Biochemist: This site on the bacterial protein ApaG mixes greasy side chains with charges and exposed backbone. How does a 79-residue minibinder cover the grease while satisfying the polar groups?

The target is: MYSQKTRSIEVTVKPMYLDDQSSPLDDHYVWAYWVRIDNQGSETVQLRSRYWHITDASGRIQEVRGAGVVGEQPVLQPGQSYEYTSGTPLPTPSGIMLGSYEMESEQGERFEIDIPAFSLDSPYQEKSIN

The starting binder is: NNEPEPVELVVHIEFFDDDDDDKLIVDIKLIFKGTASSDDEVDELIKKVVKLVIDGLKELSLKVGNIFYIFEVAEVKHQ

The two are predicted to dock like this:
């Protein structure tokens, strides 16, 4: 479980390798990651967009930008949270993800909150040099 | 005795151009309706839905080549 707070908004991520949905012989490895965005501040904010930076074990990079999450731009009052599950395949048995959300305050200020960097791990990745 | 209650899950699947991974080319929205009597049962429904979606995407990838996608799933909390 990975967590990071920006401006009193906490982003928590829990990745999980989907063994039954992966096919290592076809270079197809799938993860899900549960995400929670928790407004611990005193002002209402709205999620406007997301950004993901995805690096596989070969060093290839994929970047994703898009409006909202799950087709929505959730509004978080003080003390409210939003949860969703997301996921993606990689052609390698491991990788690293990170990103950000663009939020908007009640005053119309846009600012970014960090998604903590997390590893995508599987039983098929190489761990050490011997 | 906890009674099963209606649950609605929304799924979005976004496909991106191989040459421009920031360029959305297809967005698919699916709605799954079921019942659950606990948060654990909702989580199990989410896992089942994710499995169905990924099984289909894996079959597609095997036939047309690997494709880059992001799926997103959330429970609908209103109505």
């Amino acid at each position: 479980m990975y967590s990071q707070k920006t401006r009193s908004i906490e982003v928590t991520v829990k990745p999980m390798y989907l063994d039954d949905q992966s096919s290592p012989l076809d270079d197809h490895y799938v993860w899900a990651y549960w995400v929670r965005i928790d407004n611990q501040g005193s002002e209402t904010v709205q999620l406007r967009s997301r950004y993901w930076h995805i690096t596989d074990a070969s060093g290839r990079i994929q970047e994703v930008r898009g409006a909202g999450v799950v087709g929505e731009q959730p509004v978080l009052q003080p003390g409210q949270s939003y949860e969703y599950t997301s996921g993606t395949p990689l052609p390698t048995p491991s990788g690293i993800m990170l990103g950000s959300y663009e939020m908007e305050s009640e005053q119309g200020e846009r600012f970014e909150i960090d998604i903590p960097a997390f590893s995508l791990d599987s039983p098929y990745q190489e761990k050490s040099i011997n | 005795n906890n009674e099963p209650e209606p649950v609605e899950l929304v799924v979005h699947i976004e496909f991106f151009d191989d040459d421009d991974d920031d360029k959305l080319i297809v967005d698919i929205k699916l709605i799954f309706k079921g019942t659950a009597s606990s948060d654990d049962e909702v989580d199990e429904l989410i896992k089942k839905v994710v499995k169905l979606v990924i099984d289909g995407l894996k079959e597609l990838s095997l036939k047309v080549g690997n494709i880059f996608y992001i799926f997103e799933v959330a429970e609908v909390k209103h109505q």

Structural biologist: Every structure and outcome here comes from comparing computed models of the interface, so nothing is measured. Each candidate faces the best so far, the working design.

Biochemist: Binder L62 rests against target D26, and binder V73 pairs backbones with target T85. Which way do L62Y and V73A move binding?

Structural biologist: Sharply downward, in the prediction. No reliable arrangement of the complex emerges, so contacts cannot tell us which edit is responsible.

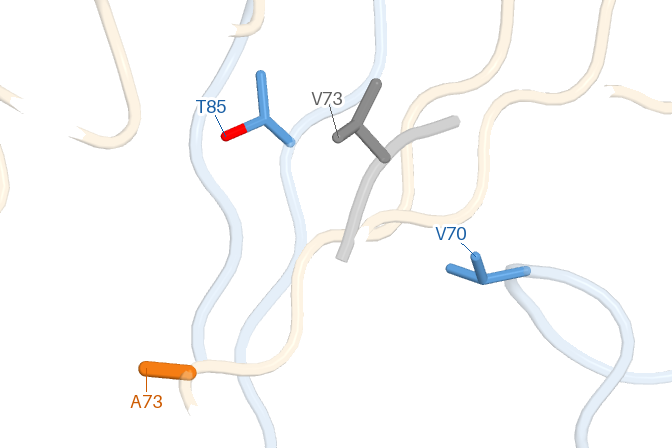
V73A overlaid on the earlier pose, with the old side chain gray, the new orange, and target V70 and T85 blue. Dashes in these pictures mark polar contacts in a single prediction; the text goes by what most predictions agree on, which may be fewer bonds.

Biochemist: Binder I31 has no lasting contact, while F68 lies against target I54, Q62 and V64. How does I31R with F68W compare?

Structural biologist: Predicted binding is comparable, so the start stays. W68 keeps target Q62 and hydrogen-bonds to the P89 backbone, perhaps offsetting lost hydrophobic packing.

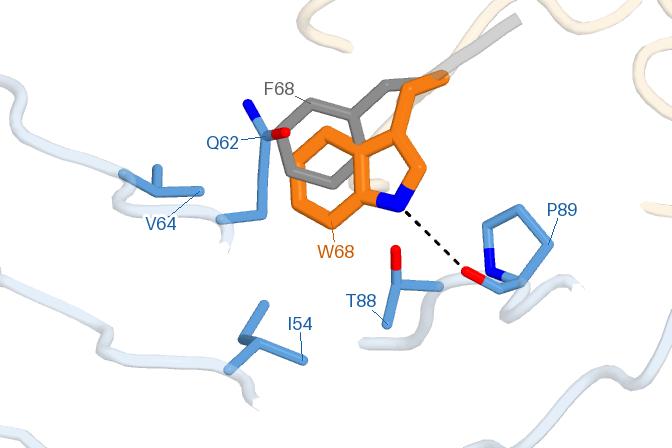
F68W beside target I54, Q62, V64 and P89.

Biochemist: Binder V10 touches target V70. What does V10K do to engagement?

Structural biologist: Probably strengthens it, and V10K enters the working design. Lysine still touches target V70, adding a salt bridge to E72 and a hydrogen bond to the G71 backbone. Its hydrocarbon stem and charged tip likely suit this boundary between grease and acid.

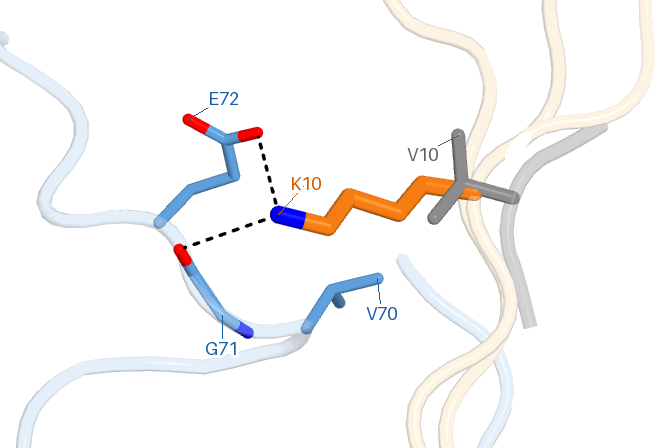
V10K beside target V70, G71 and E72.

Biochemist: Binder D27 grazes target V70 and G71, and binder I67 grazes target P89. Do D27E and I67V improve complementarity?

Structural biologist: No, predicted binding worsens greatly. Neither new residue holds a contact, the binder shifts, and K10 loses its bond to target G71. These peripheral residues may help position the binder, though their effects are inseparable here.

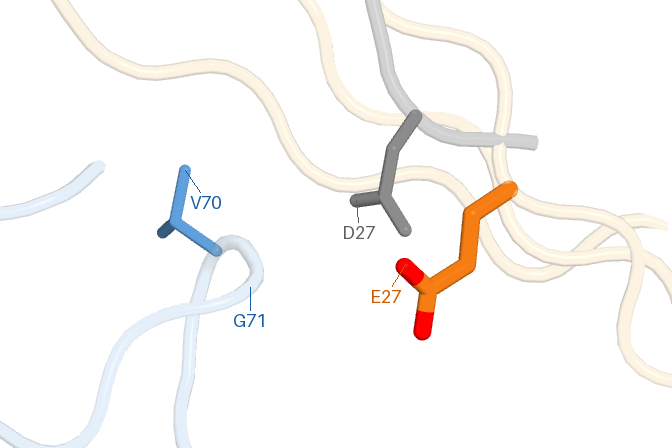
D27E with target V70 and G71.

Biochemist: Binder I70 sits against target V64. Is the I70N candidate a stronger binder?

Structural biologist: No, it is predicted to be weaker. Asparagine keeps that contact and hydrogen-bonds to target Y33, R50, S86 and the G87 backbone. Those bonds may not repay the cost of stripping water from an amide.

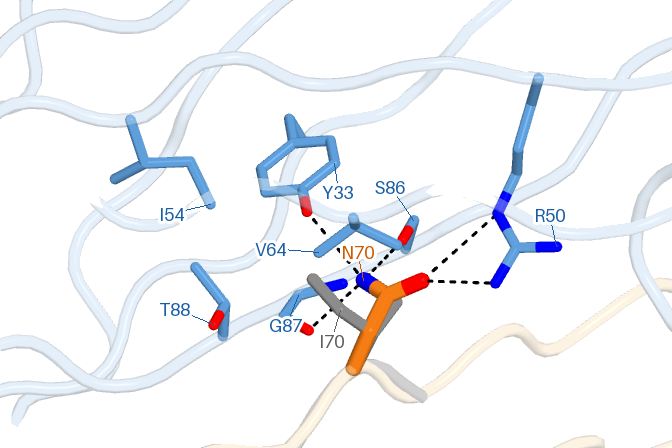
I70N among target Y33, R50, V64, S86 and G87.

Biochemist: On the binder's helix, D55 brushes target Q21, and L62 now lacks a steady partner. Where do D55S and L62K take binding?

Structural biologist: It stays put in the prediction, and neither is kept. S55 still only brushes target Q21 and K62 finds no partner, which may explain the indifference.

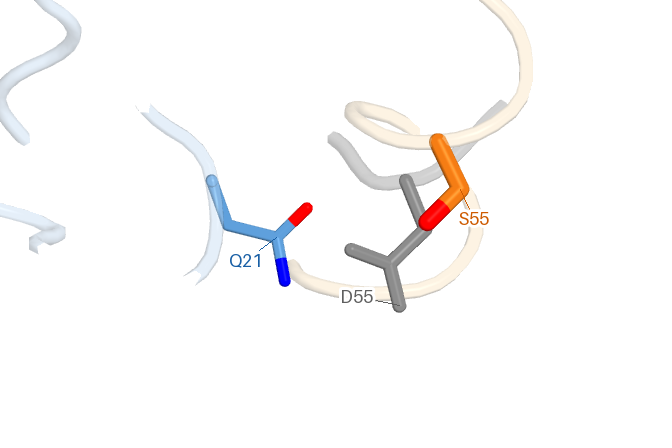
D55S near target Q21.

Biochemist: Binder E14 forms a salt bridge with target R50, while binder Y69 has a backbone hydrogen bond with target T88 and touches P89. How does E14D with Y69V compare?

Structural biologist: It is predicted to bind far worse, with no trustworthy placement on the target. A shorter acid or a missing ring could each contribute.

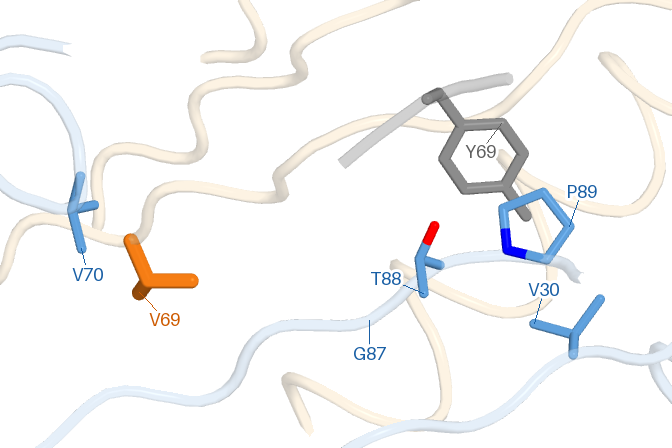
Y69V overlaid on the earlier pose, near target V30, T88 and P89.

Biochemist: What about E14G alone, removing that partner of target R50?

Structural biologist: Probably weaker engagement. Glycine makes no stable contact, and binder K10 and H12 lose contacts with target G71. Beyond removing the charge, glycine may loosen the strand.

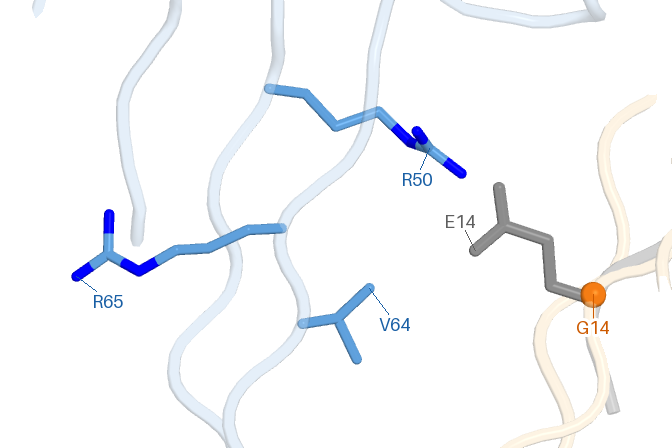
E14G near target R50, V64 and R65.

Biochemist: Binder K10 engages target V70, G71 and E72, while binder F71 packs and makes backbone bonds along target S86 and G87. Do K10R and F71Y improve the fit?

Structural biologist: No, modelled binding falls steeply, leaving no dependable pose. The added hydroxyl might be hard to accommodate, but neither edit is isolated.

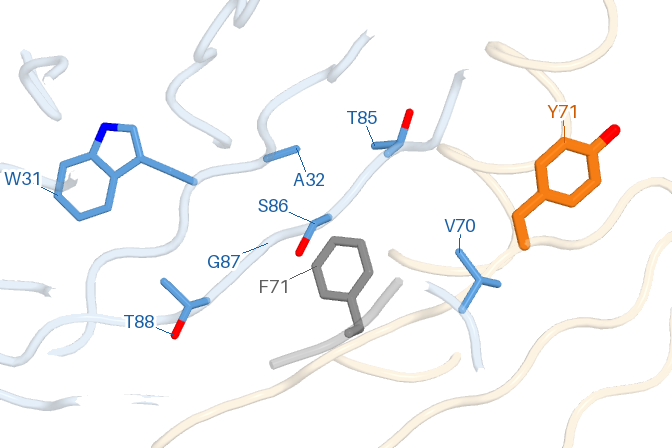
F71Y overlaid on the earlier pose, near target A32, S86 and G87.

Biochemist: Binder V50 skims target T85. Binder E72 pairs with target R50, touches V69, V70 and Y84, and bonds to the V70 backbone. Is V50L with E72D stronger?

Structural biologist: No, weaker by prediction. L50 still only skims. D72 gains a hydrogen bond to target S86 but loses R50 and V69, suggesting insufficient reach, although V50L may contribute.

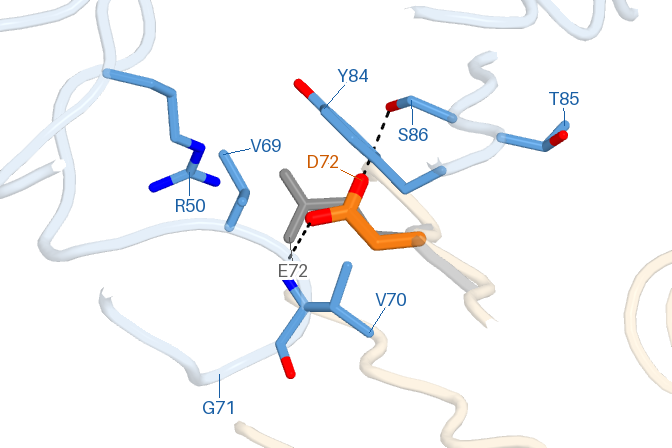
E72D among target R50, V69, V70, Y84 and S86.

Biochemist: Binder K23 bonds to the target's R65 backbone, near the similarly charged R50. Binder F68 covers target I54, Q62 and V64. Which way do K23N and F68Y move binding?

Structural biologist: Downward, as computed. N23 loses contact, and Y68 leaves its patch for target P91. Those losses, plus binder K10's broken salt bridge, plausibly outweigh any relief from repulsion.

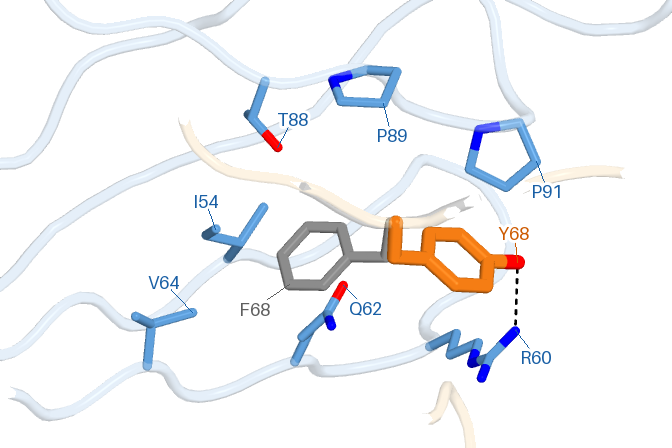
F68Y with target I54, Q62, V64 and P91.

Biochemist: On the binder's helix, K47 has no regular partner, and I54 meets target Q21 and V30. After K47M and I54A, how does it compare?

Structural biologist: It is predicted to bind better, and both join the working design. M47 reaches target M16, A54 retains target Q21, and binder D55 and K58 gain packing. New hydrophobic contact and reduced bulk may help the helix settle, but the credit cannot be divided.

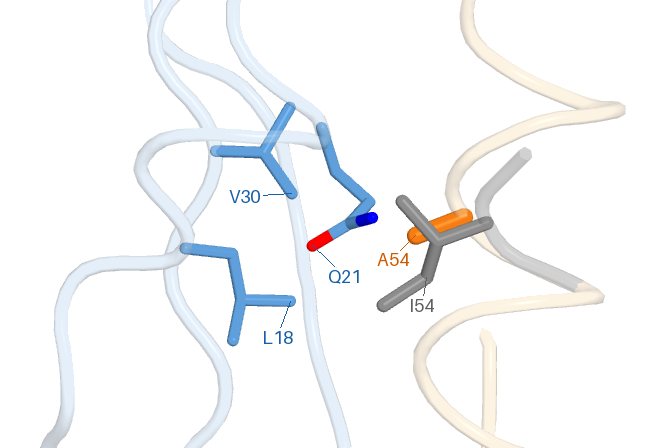
I54A beside target L18, Q21 and V30.

Biochemist: Binder F16 touches target V64, and binder A74 touches target V70 and Y84. What do you expect from F16V with A74Y?

Structural biologist: Probably weaker engagement. Y74 adds target E72 and Y82, but V16 loses its contact and binder K10 comes off target V70. The added ring apparently cannot compensate, or itself crowds its neighbours.

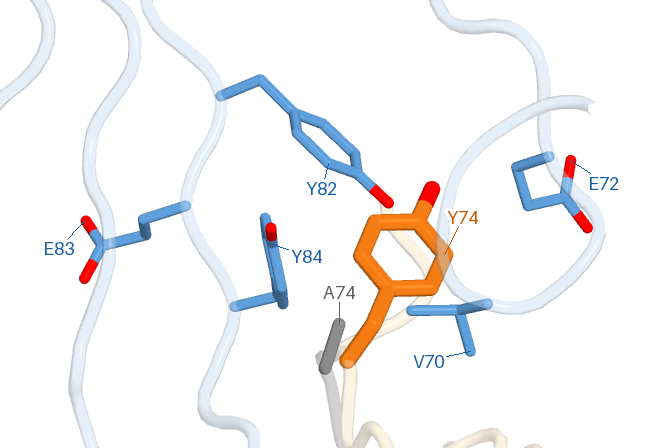
A74Y among target V70, E72, Y82 and Y84.

Biochemist: Binder E14 still pairs with target R50, while binder loop residue D20 has no persistent contact. Do E14S and D20N improve complementarity?

Structural biologist: No, predicted binding is essentially unchanged, and neither is kept. S14 scarcely reaches target R50, and N20 stays free. The salt bridge looks dispensable here, so glycine's penalty may reflect flexibility.

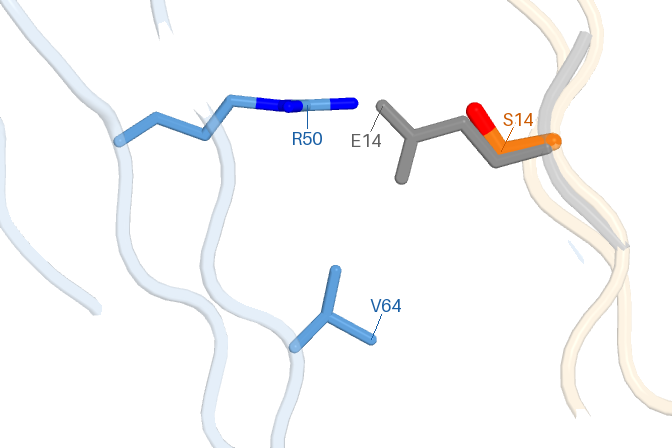
E14S near target R50 and V64.

Biochemist: Binder H12 leans on target V70, and binder D18, in a loop, has no fixed partner. Is H12R with D18L stronger?

Structural biologist: No, it is expected to bind about as well, so both are set aside. R12 touches target V70 and G71 without forming a salt bridge, and L18 remains unengaged, so little seems gained.

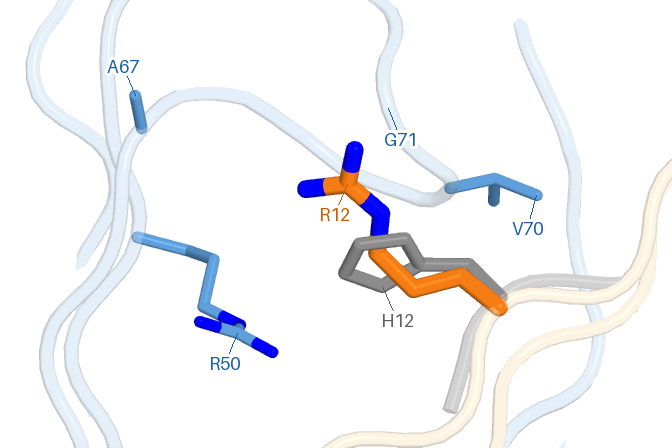
H12R near target R50, V70 and G71.

Biochemist: Binder E72 bridges to target R50 and contacts V69, V70 and Y84. In what direction does E72Y move binding?

Structural biologist: Neither way, by prediction, so glutamate stays. Tyrosine keeps those partners, hydrogen-bonds to target R50 and adds S86. Reach and packing may matter more here than charge.

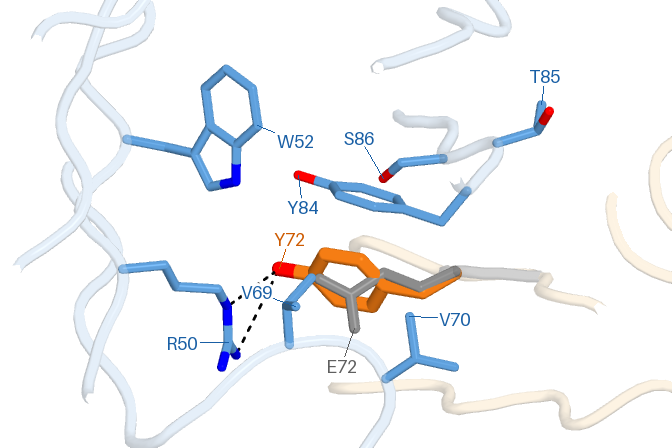
E72Y among target R50, V69, V70, Y84 and S86.

Biochemist: I28, on the binder's second strand, makes no sustained target contact. How does I28E compare?

Structural biologist: Modelled binding is comparable, and the edit is dropped. Glutamate also makes no lasting contact, presumably because the position lies outside the interface.

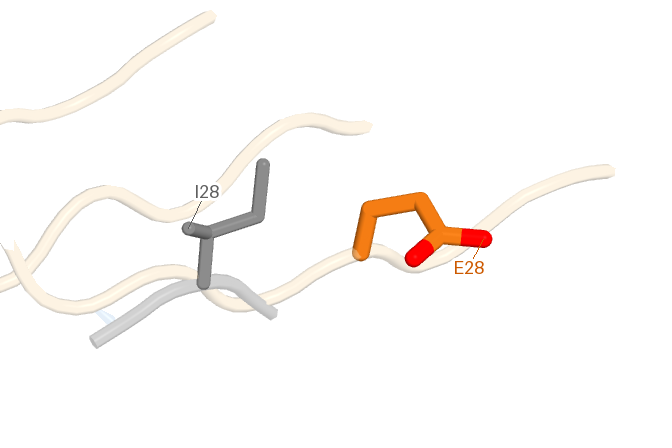
I28E with the old binder overlaid on the new pose and no target residue close enough to draw.

Biochemist: Neither D18 nor K29 of the binder holds a target contact. What follows from D18L with K29I?

Structural biologist: Probably stronger engagement, and both are carried forward. L18 grazes target Q62, and I29 grazes target V70 and G71. Such light contacts hardly explain the gain. It may be indirect, since binder L62 now meets target H28 and binder E72 adds packing against target R50.

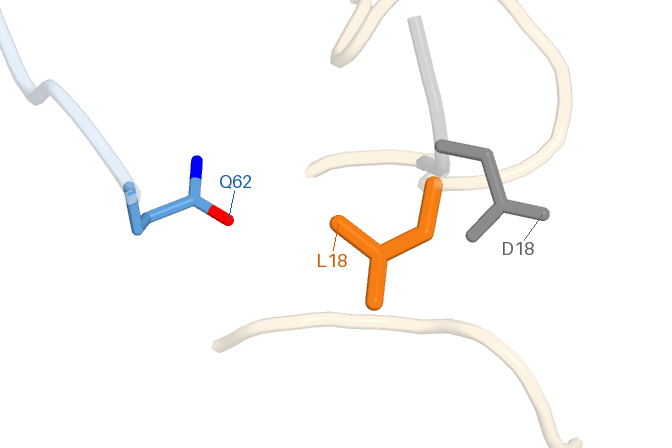
D18L near target Q62.

Biochemist: Binder K10 touches target V70 and pairs with target E72, while binder M47 meets target M16. Do K10R and M47E improve the fit?

Structural biologist: No, computed binding is about the same, and neither is adopted. R10 preserves the salt bridge and the target V70 contact, while E47 disengages. Either positive residue seems acceptable, and the methionine contact may be optional.

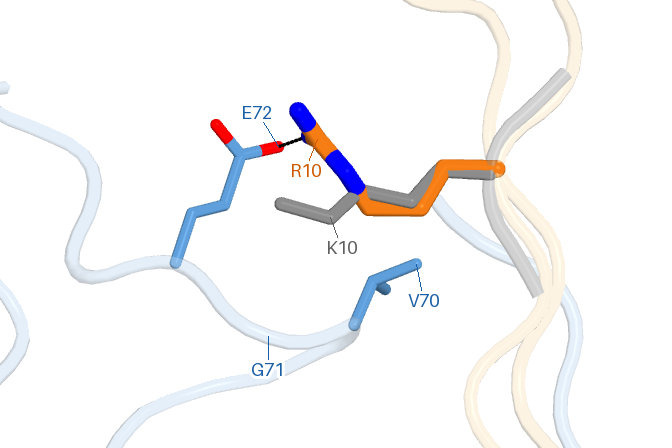
K10R beside target V70, G71 and E72.

Biochemist: Which design comes out best overall?

Structural biologist: The one carrying V10K, D18L, K29I, K47M and I54A. It is predicted to bind far better than the start, with a confidently modelled interface.

Its sequence is: NNEPEPVELKVHIEFFDLDDDDKLIVDIILIFKGTASSDDEVDELIMKVVKLVADGLKELSLKVGNIFYIFEVAEVKHQ

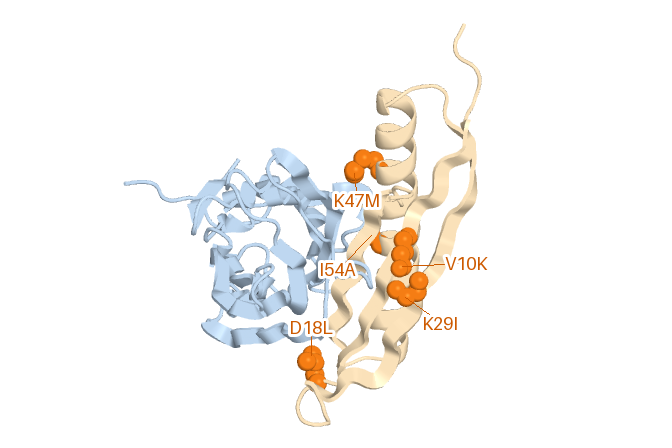
The final complex, with the target pale blue, the binder pale orange, and side chains that differ from the start as orange spheres.

Biochemist: So what does this target want from a binder?

Structural biologist: The predictions favor a strand whose backbone, at binder Y69, F71 and V73, hydrogen-bonds along target T85 to T88. Those side chains are safest retained, since every candidate changing one loses its pose, though always alongside another edit. Hydrophobic binder F16, F68 and I70 cover the area around target V64.

Binder position 10 favors a long, positive side chain spanning target V70 and E72. Binder position 72 appears to need enough reach for target R50, which glutamate or tyrosine provides. On the binder's helix, alanine at 54 with methionine at 47 is favored, as is the peripheral pair of leucine at 18 and isoleucine at 29.

The predictions argue against glycine at binder position 14 and asparagine at 70, and against combining D27E with I67V. Extra hydrogen bonds or a larger ring do not guarantee better predicted binding, particularly when hydrophobic side chains are given up to get them.